The starting design is an antibody Fv that sits on a mostly loop-covered patch of a bacterial glutathione peroxidase. All structures and binding changes described here are a computational model's predictions, not experimental observations.

Target sequence: MNEASKTMSDQFPDRLSVNPSSPYYNEEILARDVGIRFKGVEKTNVEEYCISEGWVRVTAGNAKDRFGNPLTIKVHGPVEPYFRDKAAS

Starting design: VH: QVQLVQSGAEVKKPGASVKVSCKAFGYLFTYFYIHWVRQAPGQGLEWVGWINANSGDTNYAQKFQGRVTMTRDTSISTAYMELSRLRSDDTAVYYCARSYRRGTPFDIWGQGTMVTVSS VL: DIQMTQSPSSVSASVGDRVTIACRASESVYDYLNWYQQRPGKAPQLLIYAASNLQSGVPSRFSGSGSGTDFTLTINSLQPEDFATYYCQQTDSSPYTFGGGTKLEIK

A model of the two together, with the target as the first chain:
Amino acid sequence: MNEASKTMSDQFPDRLSVNPSSPYYNEEILARDVGIRFKGVEKTNVEEYCISEGWVRVTAGNAKDRFGNPLTIKVHGPVEPYFRDKAAS
Amino acid sequence: QVQLVQSGAEVKKPGASVKVSCKAFGYLFTYFYIHWVRQAPGQGLEWVGWINANSGDTNYAQKFQGRVTMTRDTSISTAYMELSRLRSDDTAVYYCARSYRRGTPFDIWGQGTMVTVSS
Amino acid sequence: DIQMTQSPSSVSASVGDRVTIACRASESVYDYLNWYQQRPGKAPQLLIYAASNLQSGVPSRFSGSGSGTDFTLTINSLQPEDFATYYCQQTDSSPYTFGGGTKLEIK
Repeated sequence: MNEASKTMSDQFPDRLSVNPSSPYYNEEILARDVGIRFKGVEKTNVEEYCISEGWVRVTAGNAKDRFGNPLTIKVHGPVEPYFRDKAAS
Repeated sequence: QVQLVQSGAEVKKPGASVKVSCKAFGYLFTYFYIHWVRQAPGQGLEWVGWINANSGDTNYAQKFQGRVTMTRDTSISTAYMELSRLRSDDTAVYYCARSYRRGTPFDIWGQGTMVTVSS
Repeated sequence: DIQMTQSPSSVSASVGDRVTIACRASESVYDYLNWYQQRPGKAPQLLIYAASNLQSGVPSRFSGSGSGTDFTLTINSLQPEDFATYYCQQTDSSPYTFGGGTKLEIK
């Protein structure tokens, strides 16, 4: 269980995307060392998460779109974001 | 603050090589592409190529194929562009810029690196 | 390669004017068309992406329109800081070509 700081700066939004064009992009949060625990385990290369709907968006193997970008999929499960760079908070 | 910081100006003779660095701050470096764009004095912008910071895959404009090499070091969030067999018409400011995916805009640019090639 | 043609190459205007800059692609780029502003001695800065989306932090006097091959950047009520060179760029297919630029000068 993450014992969140009592300040507003330690709270994570329900949904966050690394895509600068997404309405869920947040530069201030993403400038910090953000980690994601998914199903209780550290998960890397997460492009987007949603806590309330319980998913992360990750690349789907070698599949690509017409531009050659990796296709992504939602994988459902419990999501817990945290800051790796934070001392005690 | 998201930013790209480039190495300093270079003066080279024809036939030499130059390697320009581009260090990323304030964002997840491996989630983005780094593009290189050059601008000769008084001229417009010319796309050189991209590198995928995660995979190291590259794509170069045909004009530069065989003379340009793009690399990155993910441990220090830094991309590099090396241009070999320099000619006087390679004199330009070289910019790095990031994009999220192929097809997306270049939303953050480095300050530029002047490369002067003169005999 | 997709060629991007900007017009005009330069324009003189006064503060408060409305300025329109055109960009034409040699083949359809759909809406994968971006606009950049470059002030003298500075790096380009993104203004508009995907033809019509205003980048965060860009004043609302800037707008983009068009799709396919014909695109327009409009600056309403020109301000002193808007005197710069403007570039369109397609990102539909490699190489990601730029227009030749439009220099906007104070009258």

Numbering is sequential along each chain. In CDR-H1, heavy-chain Y31 and F32 rest on target V18 and P20, respectively. In CDR-H3, heavy-chain Y100 and R101 converge on target E47, while heavy-chain R102 follows the target's F67–N69 loop. Heavy-chain V2 meets target E27, and light-chain Y32 and Y49 meet target F67 and S21.

## Round 1

Q: What does heavy-chain D107F do in CDR-H3?

A: Predicted affinity is about unchanged, and the start remains the running best. Aspartate grazes target P20, whereas phenylalanine packs against it. Aromatic rings often suit proline, but this contact brings no evident gain.

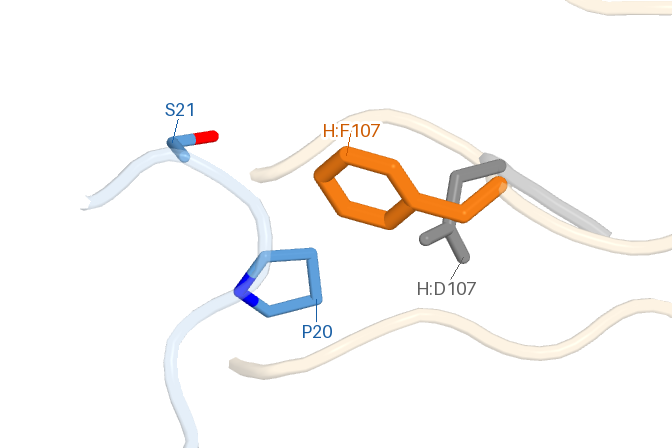
Heavy-chain D107F is shown with the old side chain gray, the new one orange, and target P20 and S21 blue. These views use one predicted model apiece and draw its polar contacts as dashes; only those that persist from model to model count as bonds in the text.

## Round 2

Q: How does heavy-chain R98S in CDR-H3 fare with light-chain Y30N in CDR-L1?

A: The pair ranks lower and is dropped. The arginine lightly touches target P20 and Y25, and the tyrosine brushes target R66. The variant cannot be placed reliably, and neither mutation can be blamed alone.

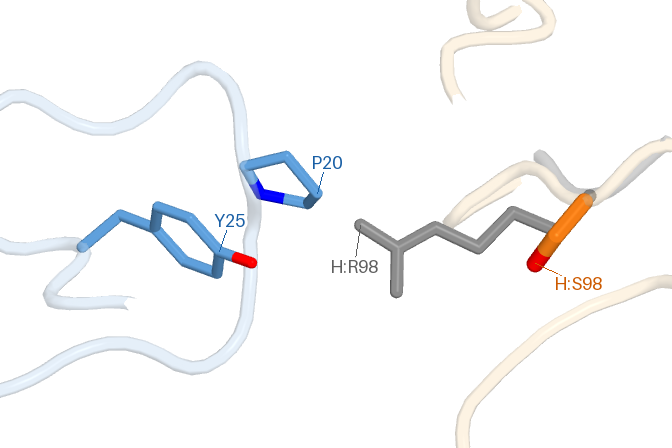
Heavy-chain R98S is overlaid on the earlier pose, beside target P20 and Y25.

## Round 3

Q: What happens with heavy-chain Y100K in CDR-H3?

A: It is predicted to destabilize the complex and is discarded. Tyrosine lies against target V18, N19 and P20 and hydrogen-bonds to target E47. Lysine could in principle pair with that glutamate, but it lacks the ring's broad surface, and its placement is uncertain.

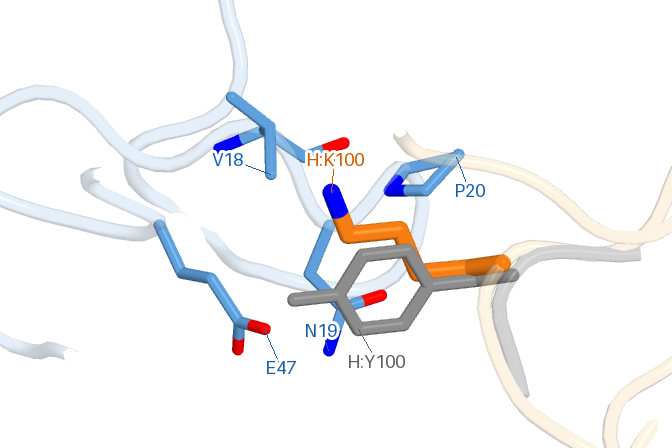
Heavy-chain Y100K is overlaid on the earlier pose, with target V18, N19, P20 and E47.

## Round 4

Q: And heavy-chain R102Y, further along that loop?

A: This is expected to hurt, so arginine stays. It packs along target F67, G68 and N69 and hydrogen-bonds to the backbone of target F67. A rigid ring may follow that loop less well, though no dependable structure confirms this.

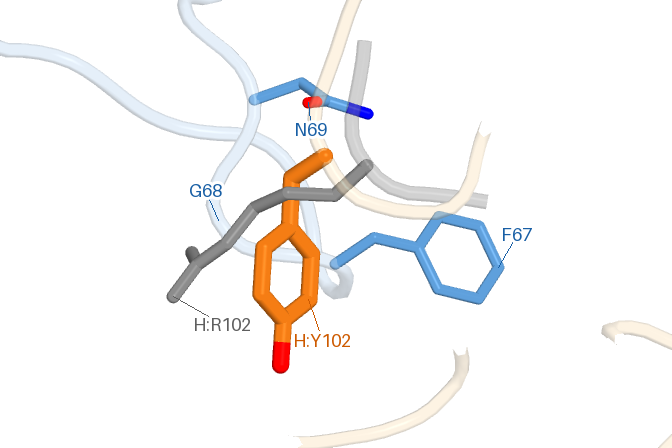
Heavy-chain R102Y appears with target F67, G68 and N69.

## Round 5

Q: What comes of heavy-chain Y100M?

A: Predicted affinity is lower, and the running best stands. Methionine is hydrophobic but offers neither a ring for target P20 nor a hydroxyl for target E47. Its pose is unresolved, but hydrophobicity alone seems insufficient.

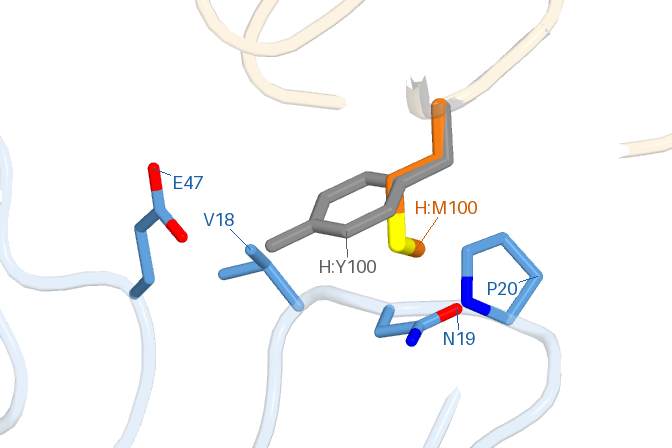
Heavy-chain Y100M is laid onto the earlier pose, near target V18, N19, P20 and E47.

## Round 6

Q: What about heavy-chain L28A in CDR-H1 with light-chain D92E in CDR-L3?

A: Together they are predicted to stabilize the complex, and both enter the running best. Aspartate only skims target R66 and F67, while glutamate, one carbon longer, forms a salt bridge with that arginine. Alanine keeps leucine's faint contact with target L30 but leaves target V18. Elsewhere, heavy-chain R101 loses a hydrogen bond to the backbone of target P70. The salt bridge plausibly contributes, but this round cannot divide the credit.

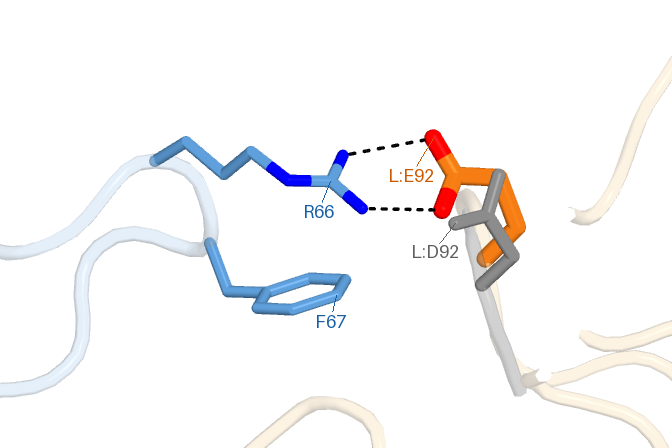
Light-chain D92E is drawn with target R66 and F67.

## Round 7

Q: Does light-chain T91V in CDR-L3 make a difference?

A: It ranks higher and is carried forward. Valine replaces threonine's hydroxyl with a methyl, and both residues only graze target F67. Heavy-chain R102 picks up packing against target G68, a contact also seen at the start, so the benefit may be indirect.

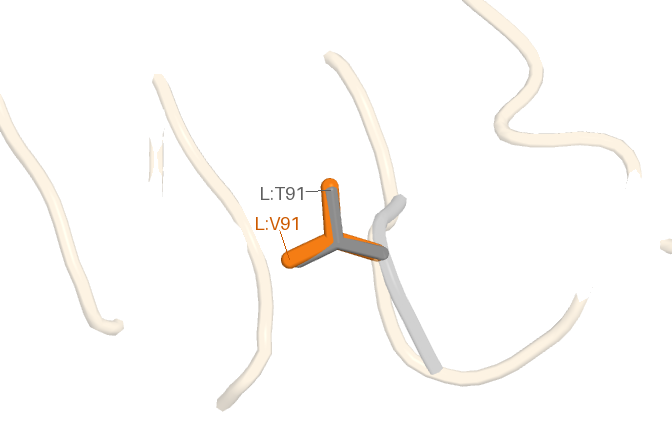
Light-chain T91V is shown with no target residue near enough to draw.

## Round 8

Q: How do heavy-chain F32I and R102L fare together?

A: They are predicted to be harmful, and neither is kept. Isoleucine loses phenylalanine's packing on target P20. Leucine touches target F67 and N69 and keeps the main-chain hydrogen bond to the latter, but cannot replace arginine's bonds to the backbone of target F67 and G68. Heavy-chain Y27 gains contacts with target V18 and L30, apparently too little to compensate. Either mutation could be responsible.

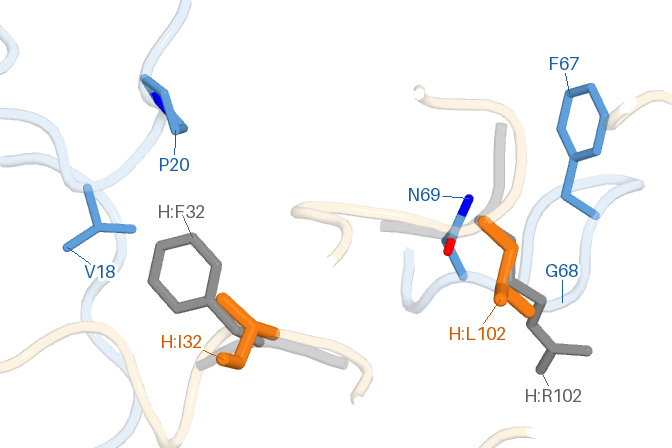
Heavy-chain R102L and F32I appear with target V18, P20, F67, G68 and N69.

## Round 9

Q: What if heavy-chain R98Y accompanies heavy-chain Y100K?

A: The pair ranks far lower and is set aside. It removes both the ring lying on target V18, N19 and P20 and the arginine near target Y25, and no trustworthy pose emerges. Y100K was already unfavorable in an earlier background, so the share due to R98Y is unclear.

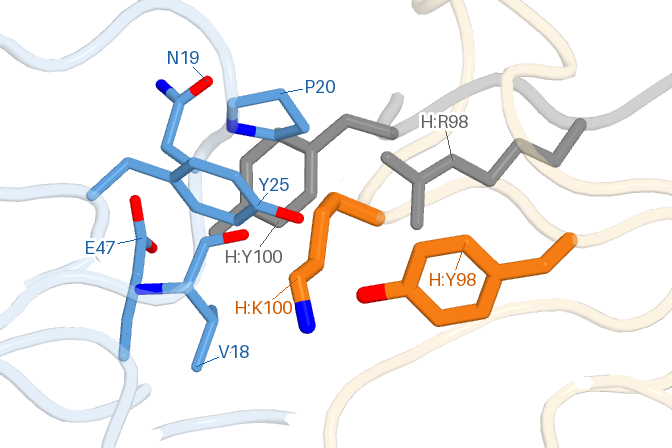
Heavy-chain Y100K and R98Y are shown with target V18, N19, P20, Y25 and E47.

## Round 10

Q: Where does heavy-chain R101H in CDR-H3 rank?

A: It ranks lower, so arginine remains. Histidine preserves the packing against target N69 but loses the salt bridge to target E47. Being shorter and mostly neutral, it is probably a poorer partner for that carboxylate.

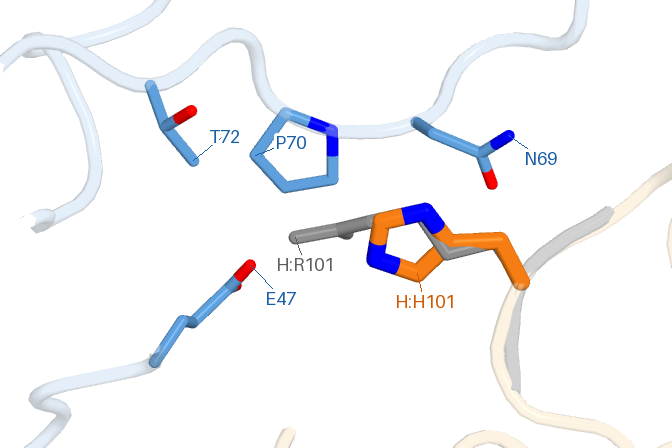
Heavy-chain R101H is drawn with target E47, N69, P70 and T72.

## Round 11

Q: What follows from heavy-chain Y33L in CDR-H1?

A: The mutation is expected to help and joins the running best. Tyrosine has only marginal contact with target N69, and leucine makes no consistent contact with the target. The contacts do not explain this gain.

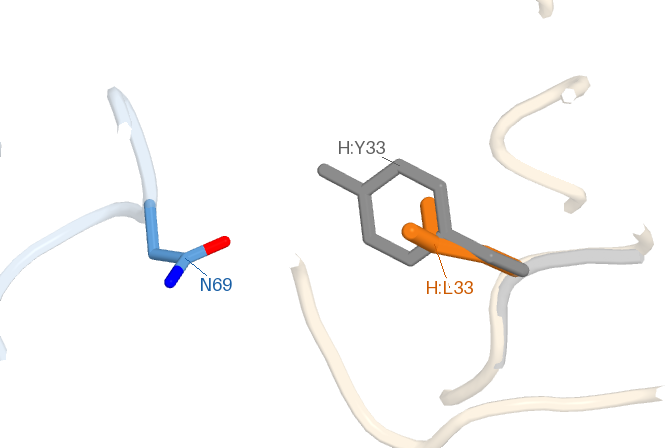
Heavy-chain Y33L appears with target N69.

## Round 12

Q: What is the effect of heavy-chain R98G?

A: Predicted affinity is much lower, and the mutation is rejected. Glycine loses arginine's light touch on target P20 and Y25, which seems too little to explain the drop. The arginine may instead support CDR-H3 from the loop's base.

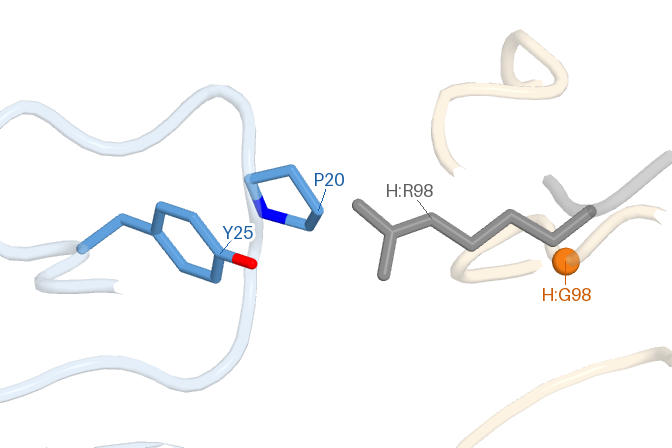
Heavy-chain R98G is shown with target P20 and Y25.

## Round 13

Q: What if heavy-chain A28L restores the original residue?

A: The reversal ranks lower, so alanine stays. Leucine again brushes target V18 as well as target L30. This isolates a preference for alanine in the current design, although such faint contacts do not reveal why.

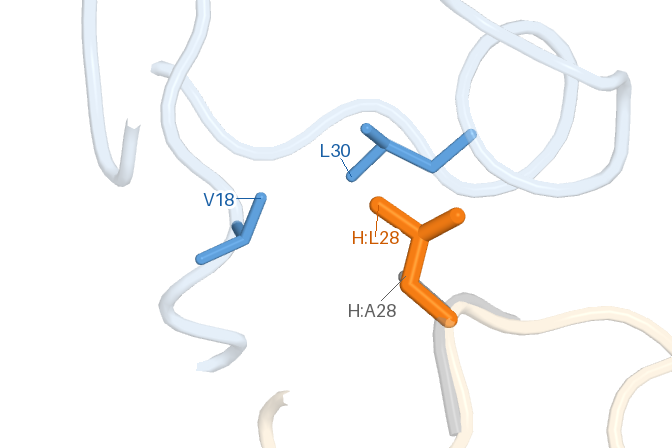
Heavy-chain A28L is drawn beside target V18 and L30.

## Round 14

Q: How does heavy-chain Y100Q compare?

A: It is predicted to destabilize the complex greatly and is dropped. Glutamine can donate hydrogen bonds, as tyrosine does to target E47, but has no ring to cover target V18, N19 and P20. Although its position is uncertain, lysine, methionine and glutamine together suggest that the ring matters.

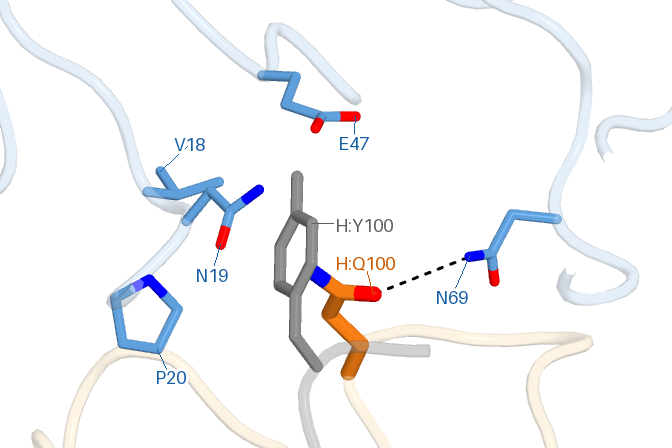
Heavy-chain Y100Q appears with target V18, N19, P20, E47 and N69.

## Round 15

Q: What does heavy-chain Y31S do in CDR-H1?

A: It is expected to hurt badly, and tyrosine is retained. Tyrosine nestles against target V18, N45, V46 and E47 and hydrogen-bonds to the backbone of target V46. Serine also has a hydroxyl, but seems too short to hold any contact. A new main-chain hydrogen bond from heavy-chain V2 to target E27 does not offset the loss.

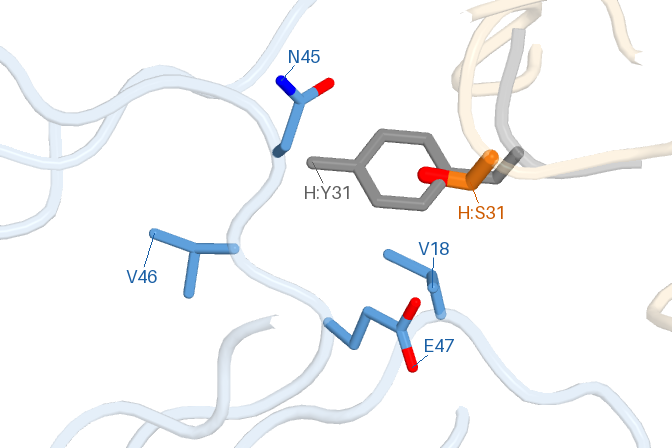
Heavy-chain Y31S is shown with target V18, N45, V46 and E47.

## Round 16

Q: And heavy-chain Y31R combined with light-chain E92V?

A: This variant ranks far lower, leaving the running best unchanged. Arginine still reaches target V18 and the backbone of target V46, but loses the rest of tyrosine's packing. Valine gives up the salt bridge and merely grazes target R66 and F67. Both losses may contribute.

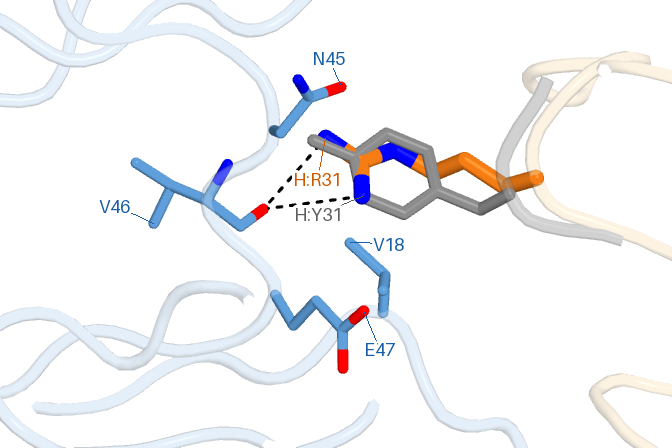
Heavy-chain Y31R is drawn with target V18, N45, V46 and E47.

## Round 17

Q: What happens with heavy-chain R98V?

A: It is predicted to be very harmful and is not adopted. Arginine's contacts with target P20 and Y25 are slight, and the valine variant has no reliable pose. Every variant replacing this arginine ranks lower, which fits a role in shaping the loop.

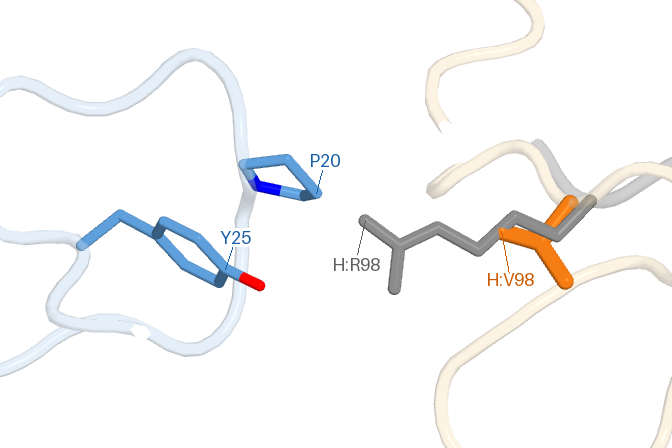
Heavy-chain R98V appears with target P20 and Y25.

## The resulting design

The overall best carries heavy-chain L28A and Y33L with light-chain T91V and D92E. It ranks far higher than the start, and its interface is predicted with moderate confidence.

Final design: VH: QVQLVQSGAEVKKPGASVKVSCKAFGYAFTYFLIHWVRQAPGQGLEWVGWINANSGDTNYAQKFQGRVTMTRDTSISTAYMELSRLRSDDTAVYYCARSYRRGTPFDIWGQGTMVTVSS VL: DIQMTQSPSSVSASVGDRVTIACRASESVYDYLNWYQQRPGKAPQLLIYAASNLQSGVPSRFSGSGSGTDFTLTINSLQPEDFATYYCQQVESSPYTFGGGTKLEIK

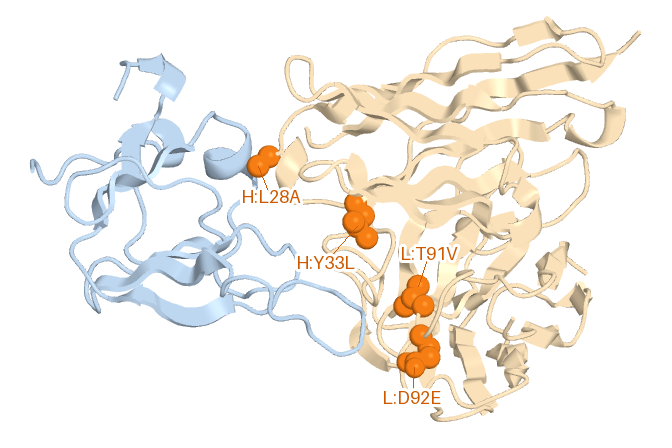
The whole final complex shows the target in pale blue, the binder in pale orange, and side chains that differ from the start as orange spheres.

## What this target wants

The predictions favor tyrosines at heavy-chain 31 and 100, each combining broad packing around target V18 with a hydrogen bond. They favor arginines at heavy-chain 101, to pair with target E47, and 102, to bond to the backbone of the target's F67–N69 loop. Heavy-chain F32 and light-chain Y32 add aromatic packing on target P20 and F67. Light-chain E92 reaches target R66, although its contribution is never tested alone.

At the margins, modest nonpolar side chains are preferred: alanine at heavy-chain 28, leucine at heavy-chain 33 and valine at light-chain 91. The predictions argue against trading the central tyrosines for nonaromatic residues or replacing the CDR-H3 arginines, including heavy-chain R98, however little it touches the target.